# Designing a minibinder against the edge of a TsaE sheet

The target is the tRNA threonylcarbamoyladenosine biosynthesis protein TsaE from Candidatus Marinimicrobia: MSISQPAIGEAEIVTLSAEETFNEGKNFASRLNGGEVIALVGELGAGKTVFTKGLCKGLDVKNPVISPTFTIANEYDADFKIYHFDAYRLSGSEDAAAIGIEDYMMGDGVCIIEWADKVKEIIPEDAMWIYFRHDEDRETGRILRIVSAGDS

The starting design is a 90-residue minibinder: NFMEEKKKEVEKAVEKLFKEIEKKFGVKIEFKLKLIPKPVVIFVKLIYGEGKEFNFILLFPYNPKKDSVDDLMEEVKTDQENVIKEVLAN

The two are predicted to dock like this:
């Protein structure tokens, strides 16, 4: 009988600029092997898309990485597919089902979901959650709180 | 039936619109469309430059019994053109 332990890792990172937030995304890429779900939460301008651009750079994505503000989903190519969703304009899980987000999350690609709290009920329990907020003490500062199911 | 006929009407309108956008921006656009009772979902492949591709999904609230296809096309045009502008700028 193996001992199963739900380990929830939590880390807080302070960045002082968009460049530092980008680099944190780039560094995070080394944790991805395909099949992960990464849920991003934070106000407009809190660094979600900047982090995602860094992440895609770390994965050697060649496509333009653009904000999914006008789209619901963008697809990028790396060693695995990357599906970049923005749930801001979704009214809830019904709209998410219409575009098939759950099918993408069950596949071998990486799903990056901005505004993931809008569709929280469909996010798998082993997703990595990253919460972005402005640093009250630094105008260009951001605070990233990373919550994962465990260290391995 | 009504939903199949409405889907064909919307697809024809999107096809016409995307042909106009192709000429305006010098790109090629392939798409597939789902008409689910409330949203229209458009799966788009943008082909630009010397064969580069960018795949994305557009979603629009749309009630086929109440909403105008012309109003829908204005929303589709706005979002589609904005995506193309961002892709070409990078």
């Amino acid at each position: 009988m193996s001992i199963s332990q739900p380990a929830i890792g939590e880390a807080e990172i302070v960045t002082l600029s968009a460049e530092e937030t980008f680099n944190e995304g780039k560094n995070f890429a080394s944790r991805l092997n395909g099949g992960e779900v990464i849920a991003l939460v934070g106000e407009l301008g809190a660094g979600k898309t900047v982090f995602t651009k860094g992440l895609c750079k770390g994965l050697d994505v060649k496509n333009p990485v653009i904000s999914p503000t006008f789209t619901i989903a963008n697809e990028y190519d790396a060693d695995f597919k990357i599906y970049h969703f923005d749930a801001y304009r979704l009214s809830g899980s019904e709209d998410a089902a219409a575009i098939g987000i759950e099918d993408y999350m069950m596949g071998d690609g990486v799903c990056i979901i901005e505004w993931a709290d809008k569709v929280k009920e469909i996010i798998p329990e082993d997703a990595m959650w990253i919460y972005f907020r402005h640093d009250e003490d630094r105008e260009t500062g951001r605070i990233l709180r990373i919550v994962s199911a465990g260290d391995s | 039936n009504f939903m199949e006929e409405k889907k064909k009407e919307v697809e024809k309108a999107v096809e016409k619109l995307f042909k106009e956008i192709e000429k305006k921006f010098g790109v090629k656009i392939e798409f597939k469309l789902k008409l689910i009772p409330k949203p229209v979902v458009i799966f788009v492949k943008l082909i630009y430059g010397e064969g580069k591709e960018f795949n994305f999904i557009l979603l629009f609230p749309y009630n086929p019994k109440k909403d105008s296809v012309d109003d829908l096309m204005e929303e589709v045009k706005t979002d589609q053109e904005n995506v193309i502008k961002e892709v070409l700028a990078n």

## The site

The site centers on a target strand running from Ile72 to Asp77. Beside it lie loop residues, including Asn63, Ile66, Phe70 and Thr71, and a helical patch formed by Asp95, Ala98, Ile99 and Tyr104. The binder's strand 3 pairs with the target strand through backbone hydrogen bonds, from binder Asn55 to target Glu75 and from binder Ile57 to target Ile72 and Ala73. Binder strands 1 and 2 meet the helical patch, while helix 2 lies against the loops.

All structures and binding effects described here come from computation, not experiment. Each trial mutates the parent, meaning the best design so far, and is compared with it.

## Strands 2 and 3 at the target's sheet and helical patch

Trial 1, L58I in binder strand 3, scores about level with the parent. Leu58 rests against target Thr71, and isoleucine keeps that contact while also reaching Phe70. The position appears to accept either shape of aliphatic side chain, and leucine stays.

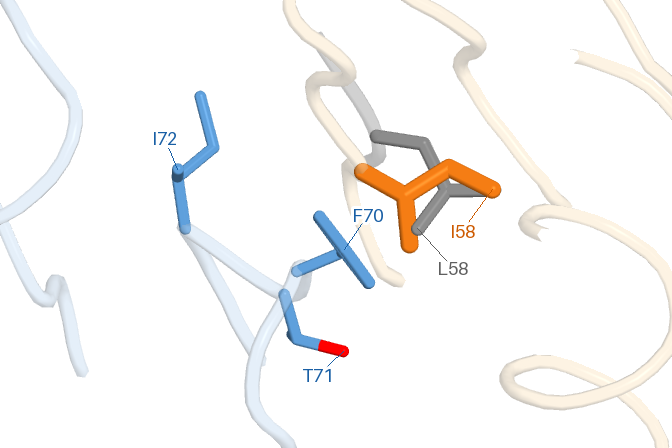
L58I near target Phe70, Thr71 and Ile72, with the old side chain gray, the new one orange and target residues blue. Here and below, any dashes link polar atoms that lie close in one sampled model; some don't hold up in repeat predictions, and the text doesn't count them.

In trial 2, V41L in strand 2 leaves predicted binding essentially unchanged. Binder Val41 sits against target Ile99, and the longer leucine extends to Ala98 as well. Both suit this nonpolar patch, but the added reach brings no clear benefit, so valine is retained.

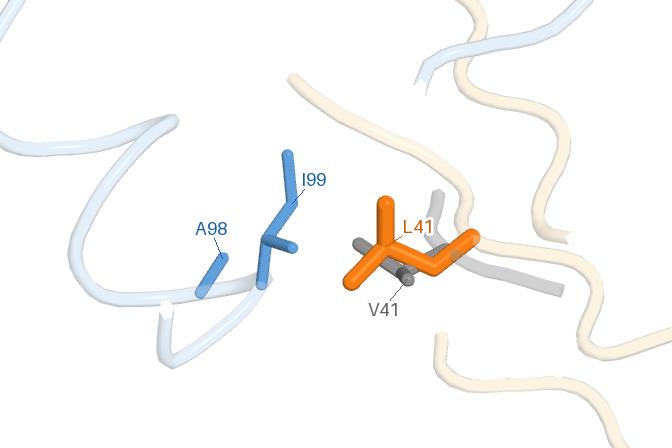
V41L beside target Ala98 and Ile99.

With I57Y in trial 3, the design is predicted to bind more weakly. Binder Ile57 lies against target Ala73 and Ile99. Tyrosine preserves the backbone pairing and the Ala73 contact, trades Ile99 for Ile72, and hydrogen-bonds to target Glu75 and Tyr104. Binder Ile36, meanwhile, loses target Ala98. The large ring may disturb the fit between sheet and helical patch by more than its hydrogen bonds repay, and it is dropped.

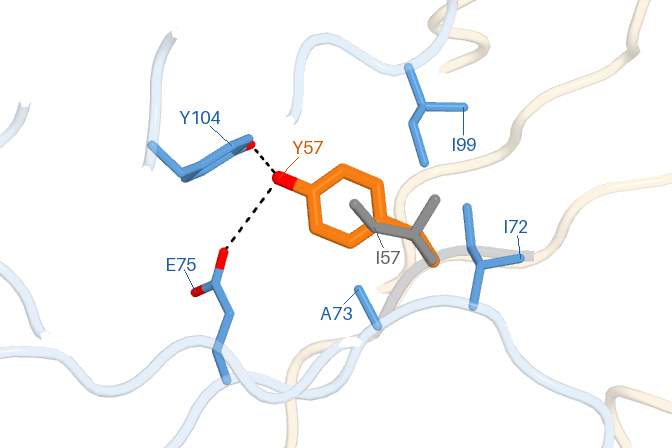
I57Y among target Ile72, Ala73, Glu75, Ile99 and Tyr104.

Trial 4, V41R, is predicted to diminish binding sharply. Arginine still meets target Ile99 and adds a hydrogen bond to the backbone of Ala98, but binder Ile36 again parts from Ala98. Since leucine is tolerated here, the likely problem is a long, charged side chain that is costly to strip of water against a nonpolar surface. The parent keeps Val41.

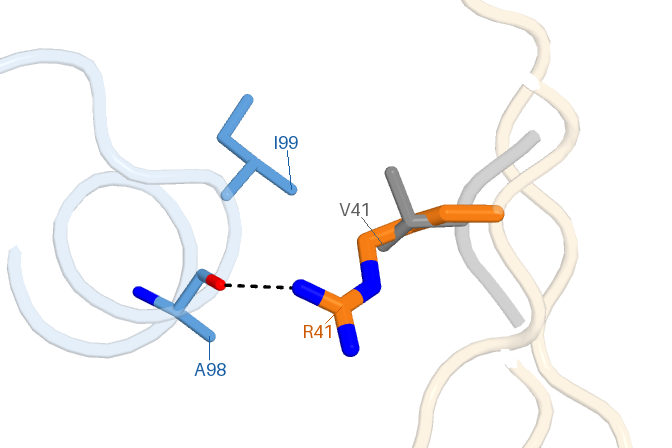
V41R beside target Ala98 and Ile99.

Predicted binding is also much weaker for F54D in trial 5. Binder Phe54, on strand 3, nestles among target Ile66, Asn74 and Tyr76. Aspartate gives up all of this for a hydrogen bond to target Asn63, and the contact between binder Ile36 and target Ala98 disappears too. A small carboxylate probably leaves uncovered the surface that the ring buries. The mutation is discarded.

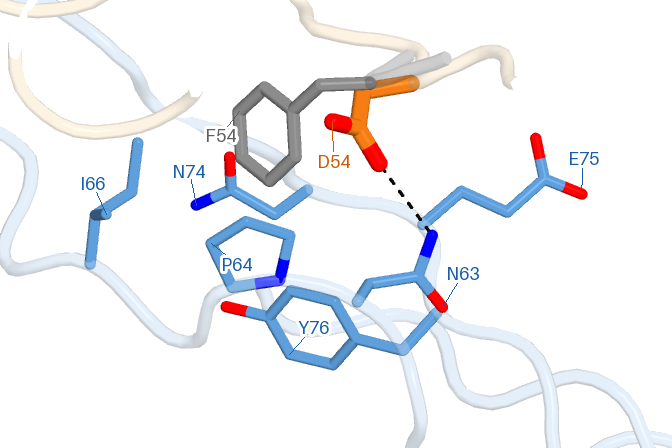
F54D with target Asn63, Pro64, Ile66, Asn74, Glu75 and Tyr76.

Trial 6 makes I57V, and predicted binding hardly moves. Valine maintains the backbone bonds and lies against target Ile72 and Ala73, though it no longer reaches Ile99. Losing Ile99 is therefore unlikely to explain the tyrosine result by itself. Position 57 seems to suit a compact, beta-branched residue, a type common in strands. Isoleucine remains.

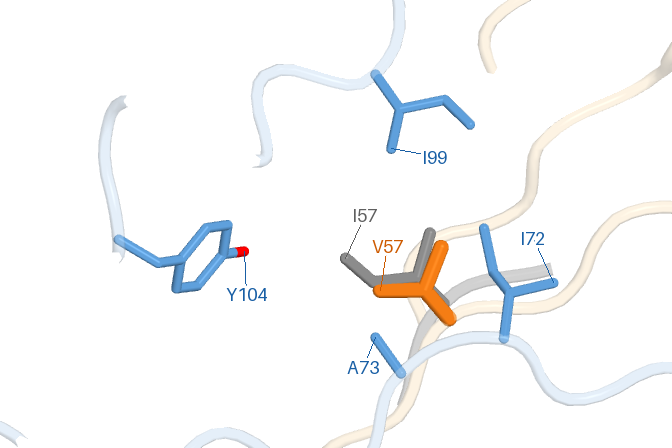
I57V among target Ile72, Ala73, Ile99 and Tyr104.

## The flanks near target Ile99 and Phe70

F43I, in trial 7, scores much like the parent. Binder Phe43 on strand 2 only grazes target Ile99 and Tyr104, and isoleucine has no lasting contact with the target. The ring apparently contributes little, though nothing is gained by replacing it, and it stays.

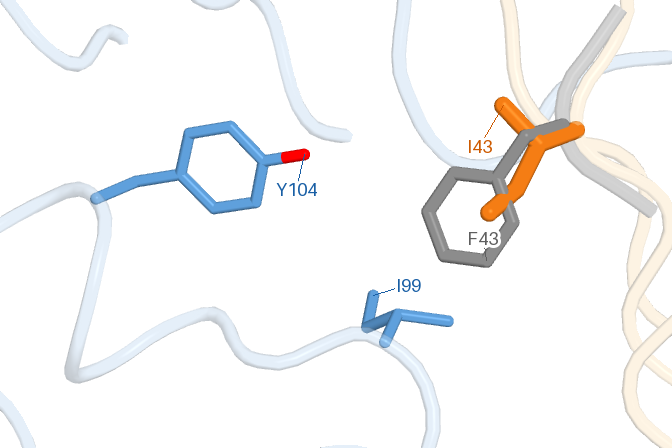
F43I near target Ile99 and Tyr104.

Trial 8 places F43M at the same position, again with no appreciable change in predicted binding. Methionine is flexible, yet it does not settle against the target or preserve the ring's glancing contacts. This supports a peripheral role for position 43, and the parent is unchanged.

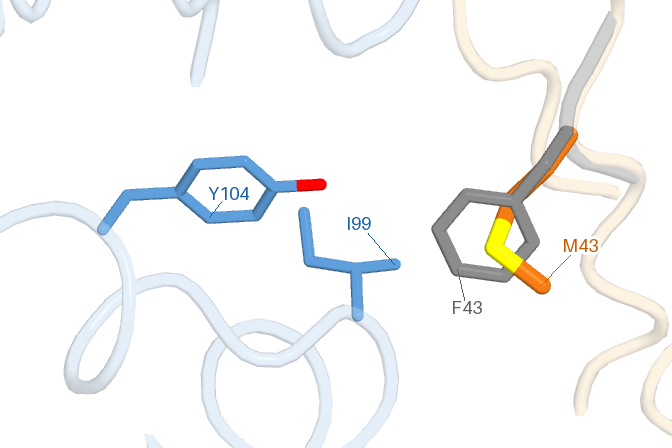
F43M near target Ile99 and Tyr104.

In trial 9, the N82G design is predicted to bind more tightly. Asn82 in binder helix 2 presses against target Phe70, whereas glycine only brushes it. Binder Glu86 also gains a hydrogen bond to the backbone of target Ser67. Removing a polar side chain beside the aromatic ring may let the helix sit more comfortably against the loop, although glycine usually costs a helix some stability. This design becomes the parent.

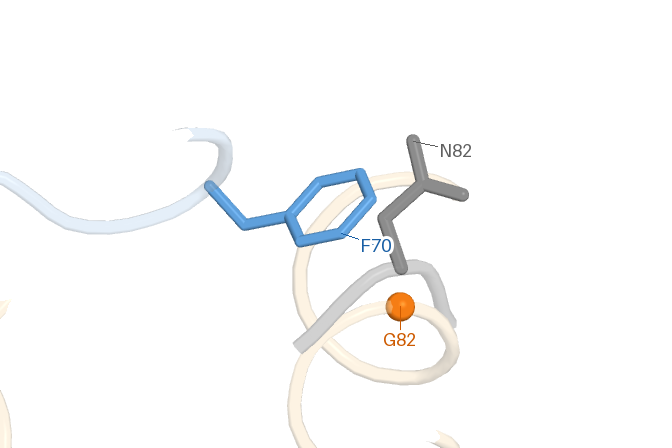
N82G next to target Phe70.

## Across the binder's sheet

Trial 10, L59I in strand 3, scores below the new parent. Leucine and isoleucine both contact target Ile72 and Asp95, but the bond from binder Glu86 to target Ser67 is lost. The local contacts do not explain the decline, though branching closer to the backbone could shift the strand a little. Leu59 is kept.

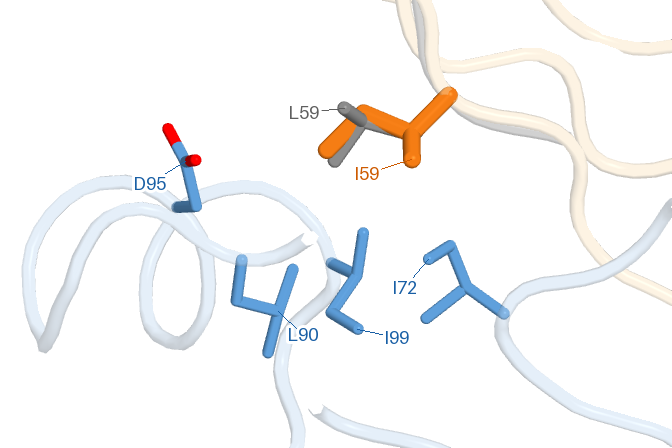
L59I with target Ile72, Leu90, Asp95 and Ile99.

F54V, in trial 11, is predicted to bind far more weakly. Valine loses the ring's contacts with target Ile66, Asn74 and Tyr76, and merely skims Pro64. Farther along the strand, binder Ile57 gains target Ile72, binder Leu59 forms a backbone bond with target Phe70, and binder Phe60 meets that same residue. In helix 2, Val83 loses target Phe70 and Glu86 loses target Ser67.

The new contacts do not make up the deficit, and Phe54 stays. Because valine and aspartate both fare so poorly, this position probably needs a broad side chain as well as a nonpolar one.

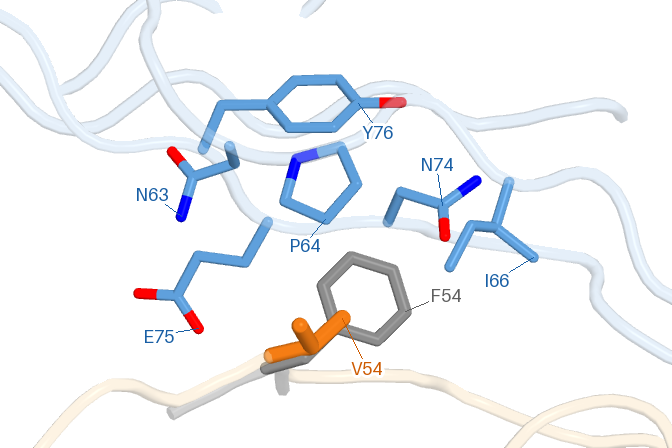
F54V with target Asn63, Pro64, Ile66, Asn74, Glu75 and Tyr76.

For K32E in trial 12, predicted binding is weaker. Neither lysine nor glutamate at this position in binder strand 1 holds a contact with the target, so direct interactions offer no explanation. Charge reversal might affect the binder's own sheet or its longer-range attraction to the target, but that is conjecture. Lysine is retained.

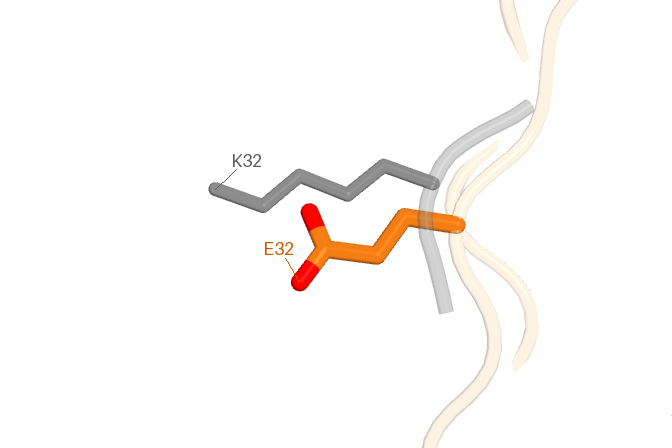
K32E, with no target residue close enough to be drawn.

Trial 13 introduces P39N in strand 2, which is predicted to boost binding. Proline and asparagine both make only marginal contact with target Asp95, and the differences lie elsewhere. Binder Ile36 gains target Asp95 and Ile99, while binder Phe56 exchanges target Thr71 for Asn74. Binder Val83 loses target Phe70, and the bond from binder Glu86 to target Ser67 vanishes, so a better score does not require it.

Replacing the rigid proline may free the backbone to bring Ile36 onto the helical patch. The design, now carrying P39N/N82G, becomes the parent.

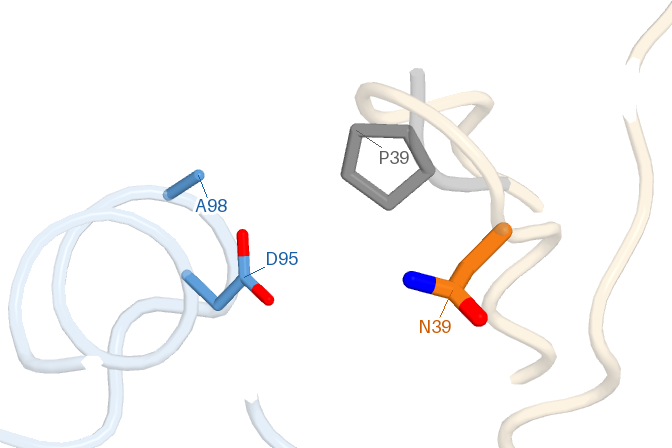
P39N near target Asp95 and Ala98.

With F43W in trial 14, predicted binding holds roughly steady. In this parent, binder Phe43 rests against target Ile99, and tryptophan does the same. The larger ring finds no new partner, which fits a tolerant position at the rim. Phenylalanine stays.

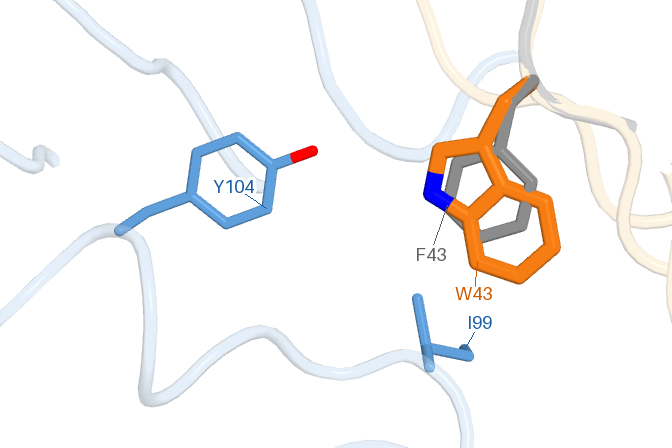
F43W near target Ile99 and Tyr104.

Trial 15, E53L in strand 3, scores on a par with the parent. Binder residue 53 hydrogen-bonds to target Asn63 through its backbone, so leucine can preserve the link despite its very different side chain. Binder Asn55 adds a hydrogen bond to target Glu75 without evident benefit. The mutation is not carried forward.

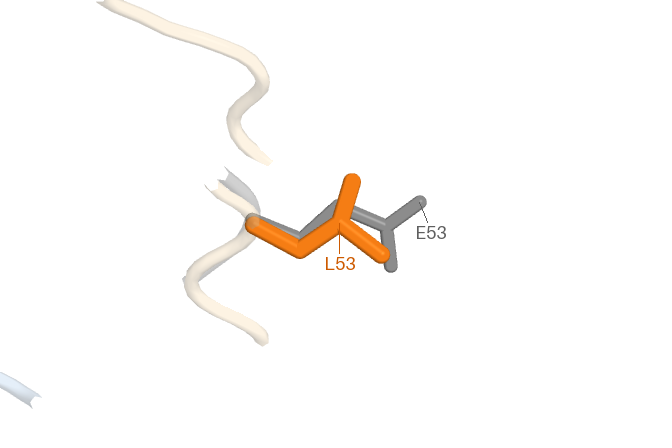
E53L, with no target residue near enough to be drawn.

## Helix 2 beside target Ile66

E86I, in trial 16, makes no clear difference to predicted binding. Binder Glu86 lies against target Ile66. Isoleucine might seem a natural partner for that nonpolar residue, but it makes only fleeting contact, and the backbone bond from binder Glu53 to target Asn63 is lost. Neither interaction appears decisive, and glutamate remains.

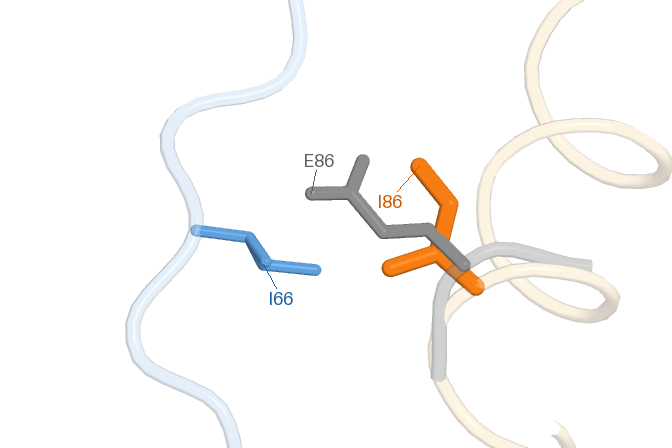
E86I beside target Ile66.

In trial 17, E86A likewise scores about the same as the parent. Alanine gives up target Ile66 and forms no persistent contact in its place. Together with the isoleucine result, this suggests that side chain 86 adds little in this parent, which is left as it is.

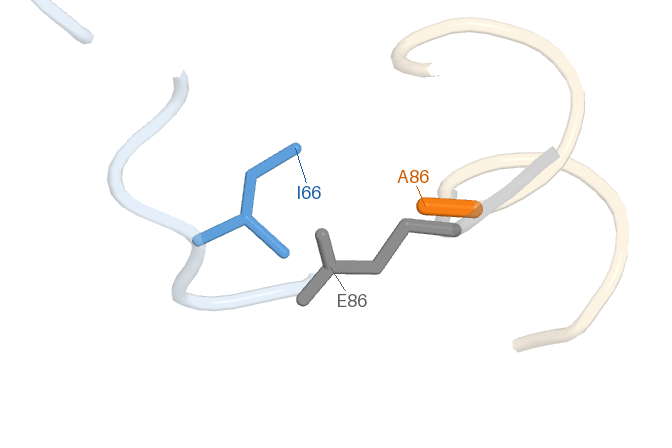
E86A beside target Ile66.

## The resulting complex

The best design overall carries P39N/N82G. It has a confidently modelled interface and is predicted to bind much more tightly than the starting design.

Its sequence is: NFMEEKKKEVEKAVEKLFKEIEKKFGVKIEFKLKLIPKNVVIFVKLIYGEGKEFNFILLFPYNPKKDSVDDLMEEVKTDQEGVIKEVLAN

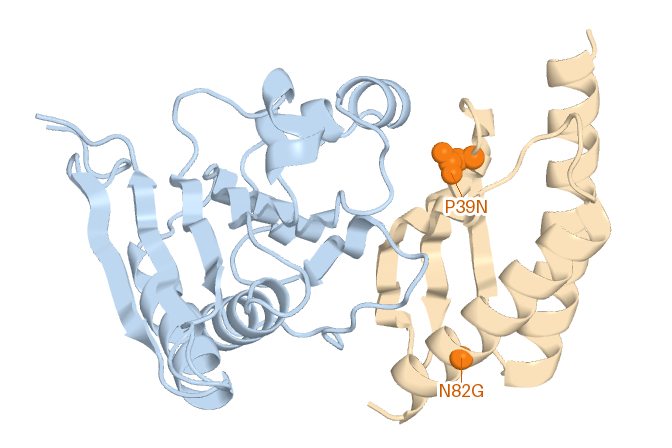
The whole final complex, with the target pale blue, the binder pale orange and the side chains that differ from the start shown as orange spheres.

## What TsaE wants from a binder

The predictions favor an edge strand paired with the target's backbone, here through binder Asn55, Ile57 and Leu59 to target Glu75, Ala73, Ile72 and Phe70. Along that strand, they favor a broad nonpolar side chain at binder position 54, where phenylalanine covers target Ile66, Asn74 and Tyr76. Position 57 suits isoleucine or valine, and position 59 prefers leucine to isoleucine.

Over the helical patch, the models favor valine or leucine at binder position 41, with binder Ile36 also meeting target Ile99. Asparagine is preferred to proline at binder position 39, probably for its effect on the backbone. Near target Phe70, glycine is preferred to asparagine at binder position 82. Binder positions 43, 53, 58 and 86 tolerate the substitutions tried.

The changes to avoid, by these predictions, are a small side chain at binder position 54 and arginine at 41, followed by tyrosine at 57, isoleucine at 59 and glutamate at 32. Extra hydrogen bonds or contacts are no guarantee of stronger predicted binding, especially when they come at the expense of a well-fitted nonpolar side chain.